Scientist: The target is a SKP1-like protein from Mesangiospermae: MASTSKKIMLRSSDGEAFEVEEAVAVESQTIKHMIEDDCADNEIPVPNVTSKILAKVLEYCKKHVDAAADKEKIPEDDLKVWDADFVKVDQNTLFDLILAANYLNIKSLLDLTCQTVAEMIKGKTPEEIRKTFNIKNDFTPEEEEEVRRENQWAFE

The starting minibinder is: SQRRFLRLLERDPRLSPRQAAIVRALRMKFSGDPDEPNYTPDQRDYIADSMRAIGIPSVYIEYFRRLQ

Computed backbone of the complex, before any changes:
């Protein structure tokens, strides 16, 4: 029973297949729902998540599953150190992890990665934040007008 | 409440992934009093100015400020 674990096949957006234990896969609520919908016999596509990012996501999920299974082998303080090292990545990778965690609905990973962004913001002026994150995605006047129309009720 | 508004805003599909992540990060930075529905004036102003700097539509920022 405990020795008989089911494997789940995931396919990244760039075509790489990943075989993972079901316990690891269901750390993602998105994948958990697909398994519950009887999609486990075929590989589960993970669109918009490259193999590089999916590998990191699965590494995170496995570490946390293992830690929950044996808190004496992986004490809470050691897991915190591991998490801190896990997010020592370049900025583009960090934001890709945030996007993947949000798509896959992995709350703990989303919290960890967003907390990392919060630390990067710490002590910065608003102008420094814009430069740090290279923000170029300004709304056009047309987009601002559409937002205004959709939310006119909120201003009453 | 201002705190509730930021939770809704970070899920707005019109925000880019980076904008949404930064909104969430701002919310986490000032999460030290979860029972308070609104931010202090200093926190509110910092958040509003930060949202403007990252390109959040002005209508959202105007609404956020008024929720006191």
């Amino acid at each position: 029973m405990a020795s008989t674990s089911k494997k789940i096949m995931l396919r990244s957006s760039d075509g790489e297949a990943f075989e993972v234990e079901e316990a690891v896969a269901v750390e993602s609520q998105t994948i958990k729902h697909m398994i519950e919908d009887d999609c486990a016999d075929n590989e589960i596509p993970v669109p918009n998540v490259t193999s590089k990012i999916l590998a990191k996501v699965l590494e995170y999920c496995k570490k946390h599953v293992d830690a929950a299974a044996d808190k004496e082998k992986i004490p809470e303080d050691d897991l915190k150190v591991w998490d801190a090292d896990f997010v020592k990545v370049d900025q583009n990778t960090l934001f890709d992890l945030i996007l993947a965690a949000n798509y896959l609905n992995i709350k703990s990973l989303l919290d960890l990665t967003c907390q990392t962004v919060a630390e990067m913001i710490k002590g910065k002026t608003p102008e420094e934040i814009r430069k740090t994150f290279n923000i170029k995605n300004d709304f056009t006047p047309e987009e601002e007008e559409e937002v205004r129309r959709e939310n006119q009720w909120a201003f009453e | 409440s201002q705190r509730r508004f930021l939770r809704l805003l970070e899920r707005d599909p019109r925000l880019s992934p980076r904008q949404a992540a930064i909104v969430r990060a701002l919310r986490m930075k000032f999460s030290g009093d979860p029972d308070e529905p609104n931010y202090t004036p200093d926190q509110r102003d910092y958040i509003a100015d930060s949202m403007r700097a990252i390109g959040i539509p002005s209508v959202y920022i105007e609404y956020f400020r008024r929720l006191q």

Colleague: Every structure and outcome here is predicted, and none comes from measurement.

Scientist: The first step is A21N/A25E/P57A. Binder A21 and A25, in helix 2, rest on target F95/I98 and V117/A118 respectively, and loop residue P57 meets target F139 and E144. What happens to affinity?

Colleague: Predicted affinity falls sharply, with no reliable pose, so the starting design remains the parent. Polar side chains probably suit that hydrophobic surface poorly, though the three effects cannot be separated.

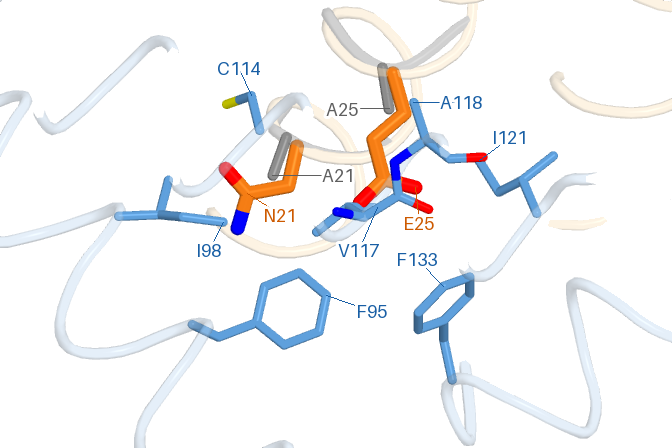
A21N/A25E is overlaid on the parent's pose near target F95, I98, V117 and A118, with old side chains gray, new ones orange and target residues blue. Throughout, dashed lines are the polar contacts of just the one model drawn; the text counts only contacts that most of the models share.

Scientist: Binder I22, in helix 2, leans on target F133. Should I expect I22V to boost binding?

Colleague: No, expect a decline, and an uncertain placement. Valine is one carbon smaller and may reach the aromatic ring less well.

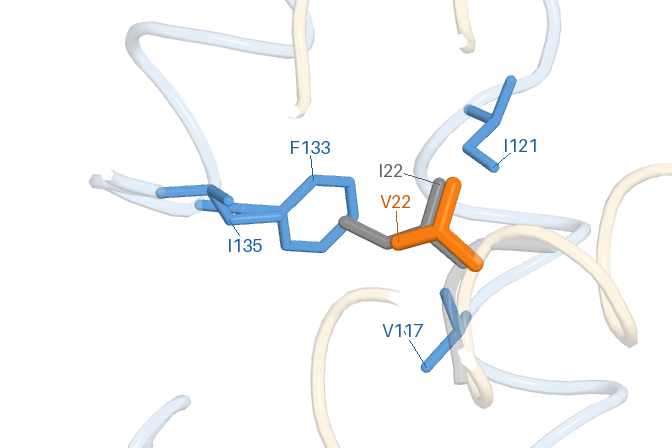
I22V is shown with target V117, I121, F133 and I135.

Scientist: Binder loop residue L15 makes no consistent target contact. Were the binder to carry L15N, how would it fare?

Colleague: Likely worse than the parent, without a settled pose. The contacts don't explain it; perhaps leucine supports the binder's own fold.

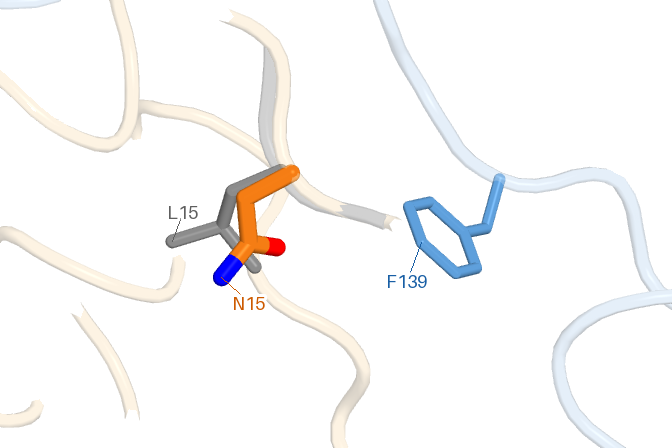
L15N is shown with target F139.

Scientist: Binder Q19 in helix 2 hydrogen-bonds to the backbone of target N137, D49 in helix 3 touches target P126, and P57 meets target F139 and E144. Is Q19R/D49Y/P57R better, worse or the same as the parent?

Colleague: Worse, by prediction, and its position is unclear. The larger side chains may crowd the interface, or losing proline may loosen the loop.

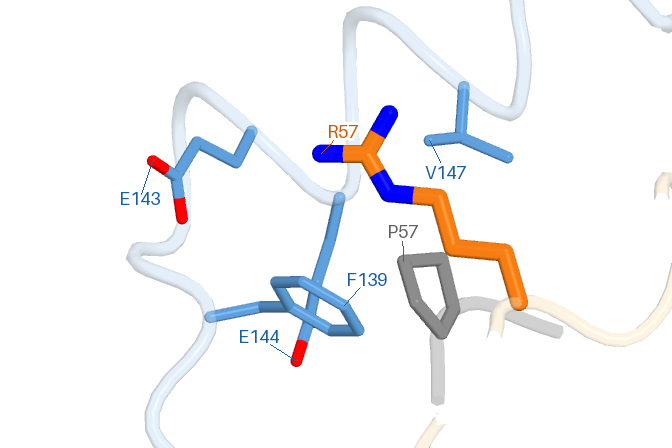
P57R is shown with target F139, E143, E144 and V147.

Scientist: Next is R18V/R24Y/D49V. In helix 2, binder R18 hydrogen-bonds to target Q91, N92 and the F133 backbone, and lies against F95 and I135. Binder R24 touches target L110 and C114 and salt-bridges D111, near the like-charged K107. Binder D49 meets target P126. What happens to affinity?

Colleague: Computed affinity falls, and no dependable pose emerges. Losing the arginines' polar bonds could contribute, but no mutation is isolated.

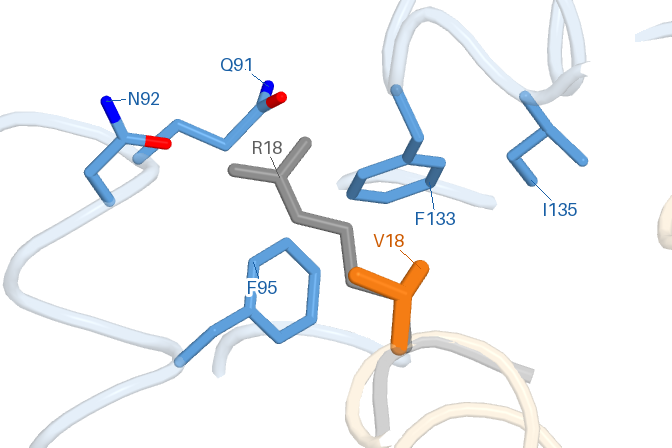
R18V is shown with target Q91, N92, F95, F133 and I135.

Scientist: R14L/R18H/Y46M also replaces R18. Binder loop residue R14 lies on target F139 and V147 and salt-bridges E150, while Y46 in helix 3 hydrogen-bonds to the target's K124 backbone. Should I expect a boost?

Colleague: No, a decline is predicted, with the pose unresolved. Leucine cannot keep the salt bridge and methionine lacks tyrosine's hydroxyl; either might matter.

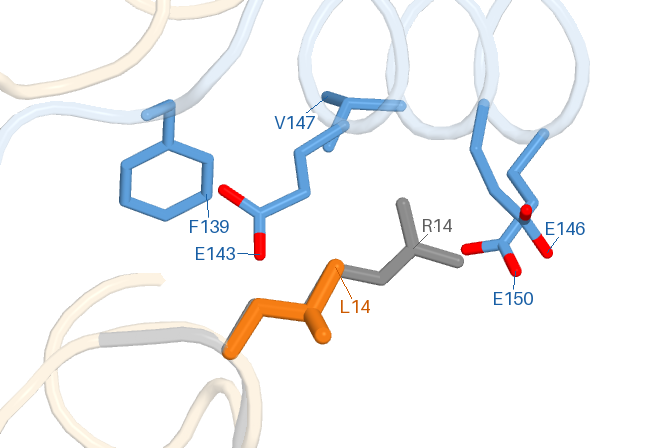
R14L is overlaid on the parent's pose near target F139, V147 and E150.

Scientist: R18P/R24K/V59N changes those two helix 2 arginines, plus binder V59 in helix 4, which nestles against target V147, R148 and F155. How would it fare?

Colleague: Likely worse than the parent, with no trustworthy placement. Asparagine may be too polar for that patch, though the other mutations could share the blame.

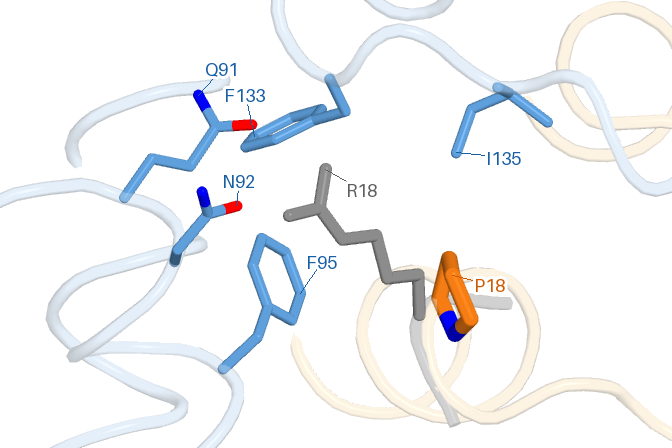
R18P is overlaid on the parent's pose near target Q91, N92 and F95.

Scientist: Binder A53, in helix 3, sits on target P126, and its backbone hydrogen-bonds to target R130. Is A53K better, worse or the same?

Colleague: Worse in the prediction, which leaves the pose in doubt. Lysine may be too long here, and it would bring positive charge near target R130.

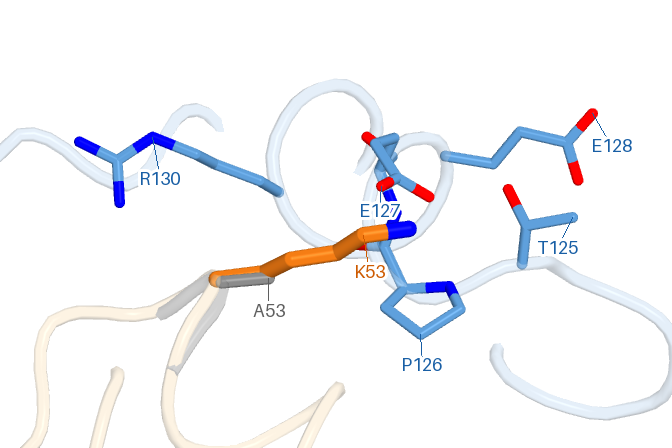
A53K is overlaid on the parent's pose near target P126, E127 and R130.

Scientist: In helix 3, binder S50 grazes target P126 and I129, and I54 contacts target I135. In helix 4, binder Y63 rests on target A154 and F155. What happens to affinity with S50G/I54L/Y63F?

Colleague: Modelled affinity falls, and the new contacts are uncertain. Glycine may destabilize the helix, and even the two conservative swaps could disturb the fit.

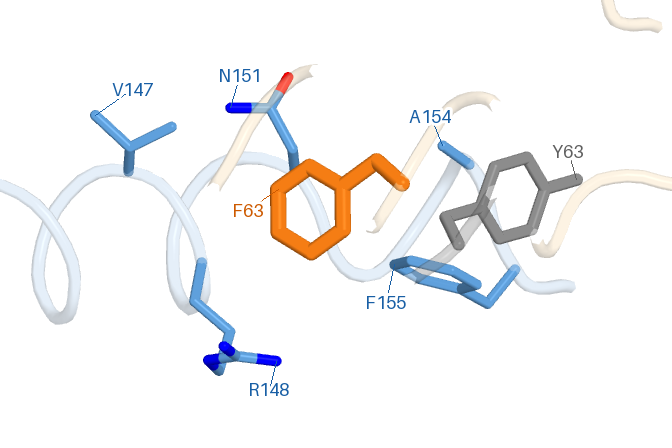
Y63F is shown with target N151, A154 and F155.

Scientist: Binder K29, in helix 2, only brushes target I121 and K122. Should I expect K29P to boost binding?

Colleague: Yes, a boost is predicted, and this becomes the parent. Proline makes no lasting target contact. Binder S58 gains a backbone hydrogen bond to target E144, while binder M28 loses contact with target D111. The local contacts don't explain the gain, which may be indirect.

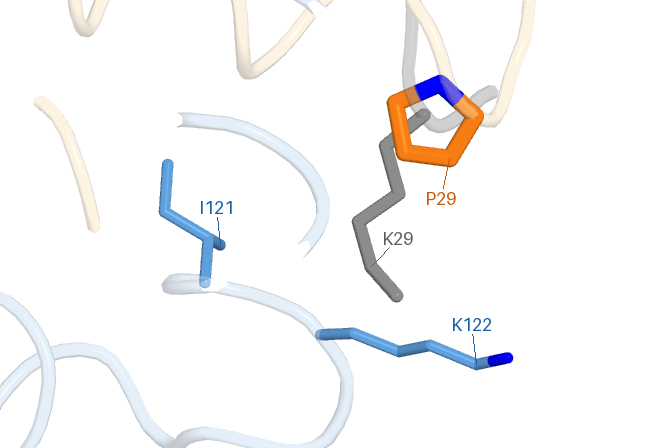
K29P is shown with target I121 and K122.

Scientist: Binder A53 still contacts target P126 and R130. Were the new parent to carry A53W, how would it fare?

Colleague: Likely worse. Tryptophan keeps those contacts and adds packing against target E127 and R130, but binder I22 loses touch with target F95. Together with A53K, this suggests that bulk here disturbs how the binder sits.

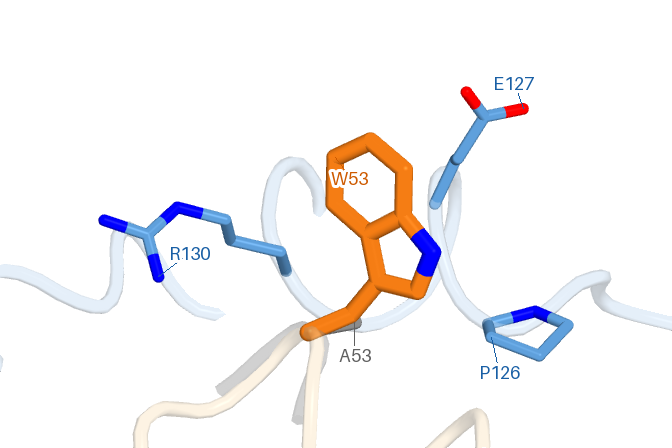
A53W is shown with target P126, E127 and R130.

Scientist: Binder R18 now hydrogen-bonds to target Q91 and N92 and lies against F95 and I135. Is R18L better, worse or the same?

Colleague: Better, as computed, and it is carried forward. Leucine gives up the hydrogen bonds and settles against target F95 and F133, although binder A21 and I22 lose contact with F95. That aromatic patch may prefer a nonpolar partner. Valine, histidine and proline came with other mutations, so their own effects here are unknown.

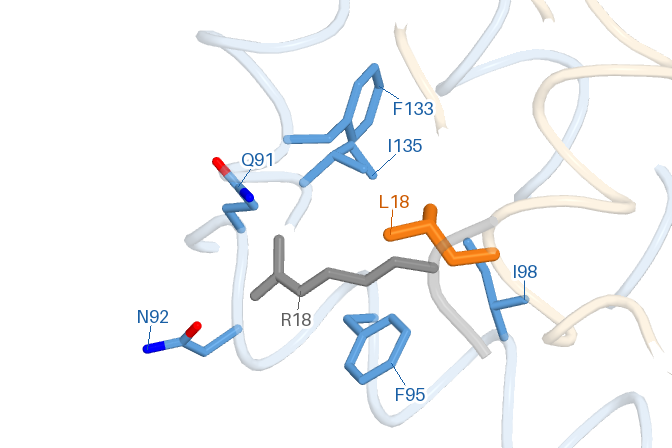
R18L is shown with target Q91, N92, F95 and F133.

Scientist: Binder P17, in helix 2, touches target L99 and N102. Binder R24 contacts target C114 and salt-bridges D111, and binder Y63 rests on target A154 and F155. What happens to affinity with P17V/R24Y/Y63F?

Colleague: Predicted affinity falls steeply, and the binder shifts. Valine only skims target L99, tyrosine hardly reaches C114, and phenylalanine keeps F155 alone. Thinner contact at all three sites plausibly adds up.

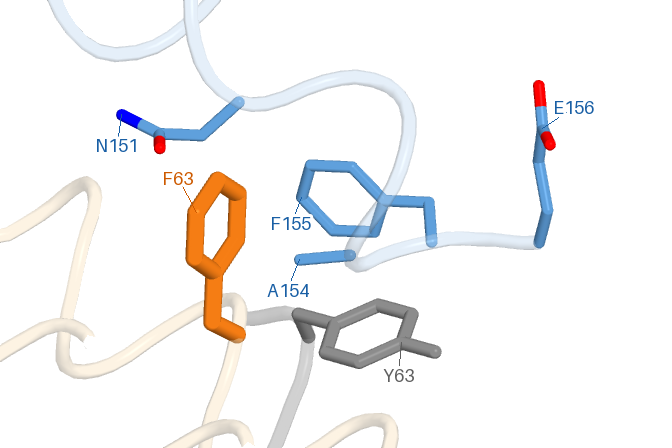
Y63F is shown with target N151, A154, F155 and E156.

Scientist: Binder L26, in helix 2, presses against target I121. Should I expect L26S to boost binding?

Colleague: No, expect a large decline, with no convincing pose. Small, polar serine probably cannot replace leucine's hydrophobic packing.

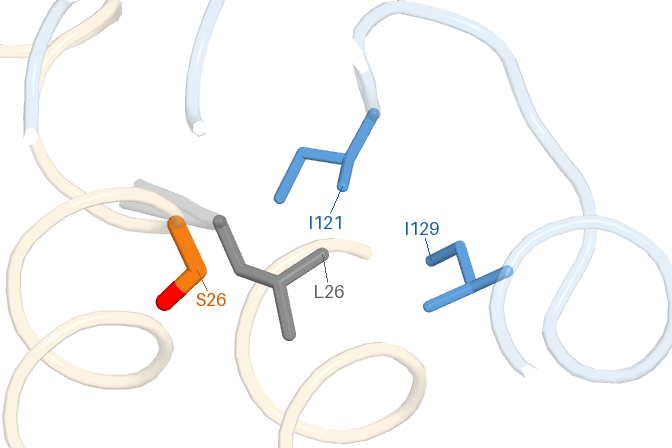
L26S is shown with target I121 and I129.

Scientist: In helix 2, binder A25 sits on target V117 and A118, while binder R27 and P29 have no regular target partners. How would A25P/R27M/P29R fare?

Colleague: Likely better than the parent, which it replaces. Binder P25 meets target C114 and V117, R29 lies along target I121 and K122, and M27 makes no stable contact. Binder E10 gains a hydrogen bond to target N102, and R14 adds a backbone hydrogen bond to target N137 and contact with E143. However, binder L18 leaves target F133, A21 leaves target I98, and R24 loses its salt bridge to target D111. Proline often strains helices, but its compact nonpolar ring may suit this spot. No single mutation can take the credit.

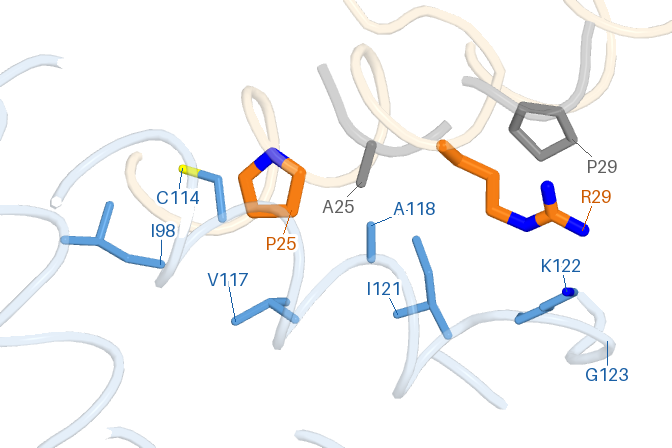
A25P/P29R is shown with target C114, V117, I121 and K122.

Scientist: P25R/R29E/R66I replaces binder P25 and R29, with those contacts, and R66 in helix 4, which touches target F155. Is it better, worse or the same?

Colleague: Far worse, by prediction. Binder R25 contacts target A118, E29 scarcely reaches target K122, and I66 has no steady partner. Binder E10 and Q19 lose hydrogen bonds to target N102 and the N137 backbone, and binder A21 leaves target F95. As with A25E, a larger, charged residue may fit position 25 poorly, though neither appears alone.

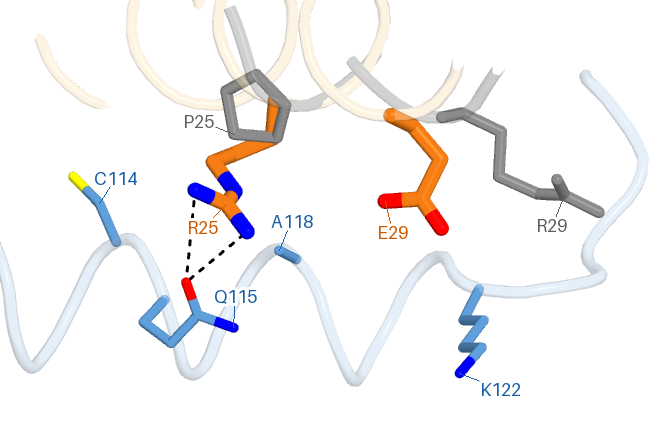
P25R/R29E is shown near target C114, A118 and K122, with the parent overlaid on the new pose.

Scientist: Which design comes out best overall?

Colleague: The one carrying R18L/A25P/R27M/K29R relative to the start. It is predicted to be far better, with a confidently modelled interface: SQRRFLRLLERDPRLSPLQAAIVRPLMMRFSGDPDEPNYTPDQRDYIADSMRAIGIPSVYIEYFRRLQ

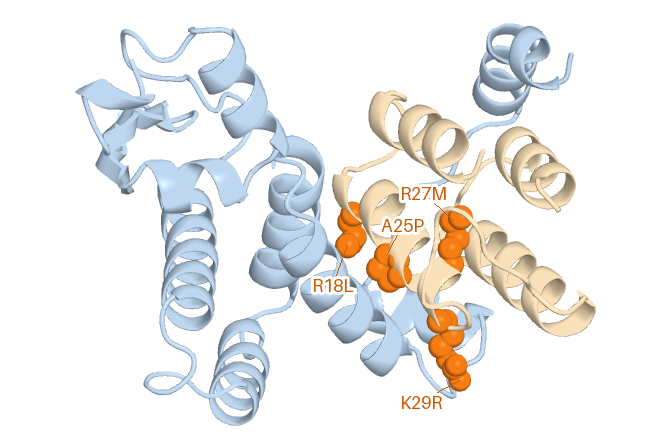
The final complex shows the target in pale blue and the binder in pale orange, with side chains that differ from the start as orange spheres.

Scientist: What does this target want from a binder?

Colleague: The predictions favor a nonpolar face on helix 2, with binder L18, A21, I22, P25 and L26 covering target F95, L99, C114, V117, I121, F133 and I135. Single mutations support leucine at 18 and 26, isoleucine at 22, and a small residue at 53 against target P126.

Around that core, the modelled binder keeps hydrophobic V59 and aromatic Y63 on target F155. Binder R14 salt-bridges target E146 and E150, and binder E62 pairs with target R148. Binder Q19, Y46 and S58 hydrogen-bond to target N137, K124 and E144 respectively, though none of these outer positions is tested alone.

The predictions disfavor shrinking binder residues 22 or 26, enlarging 53, or putting asparagine at 15. Less directly, they argue against charge at 25 and polar residues at 21 or 59.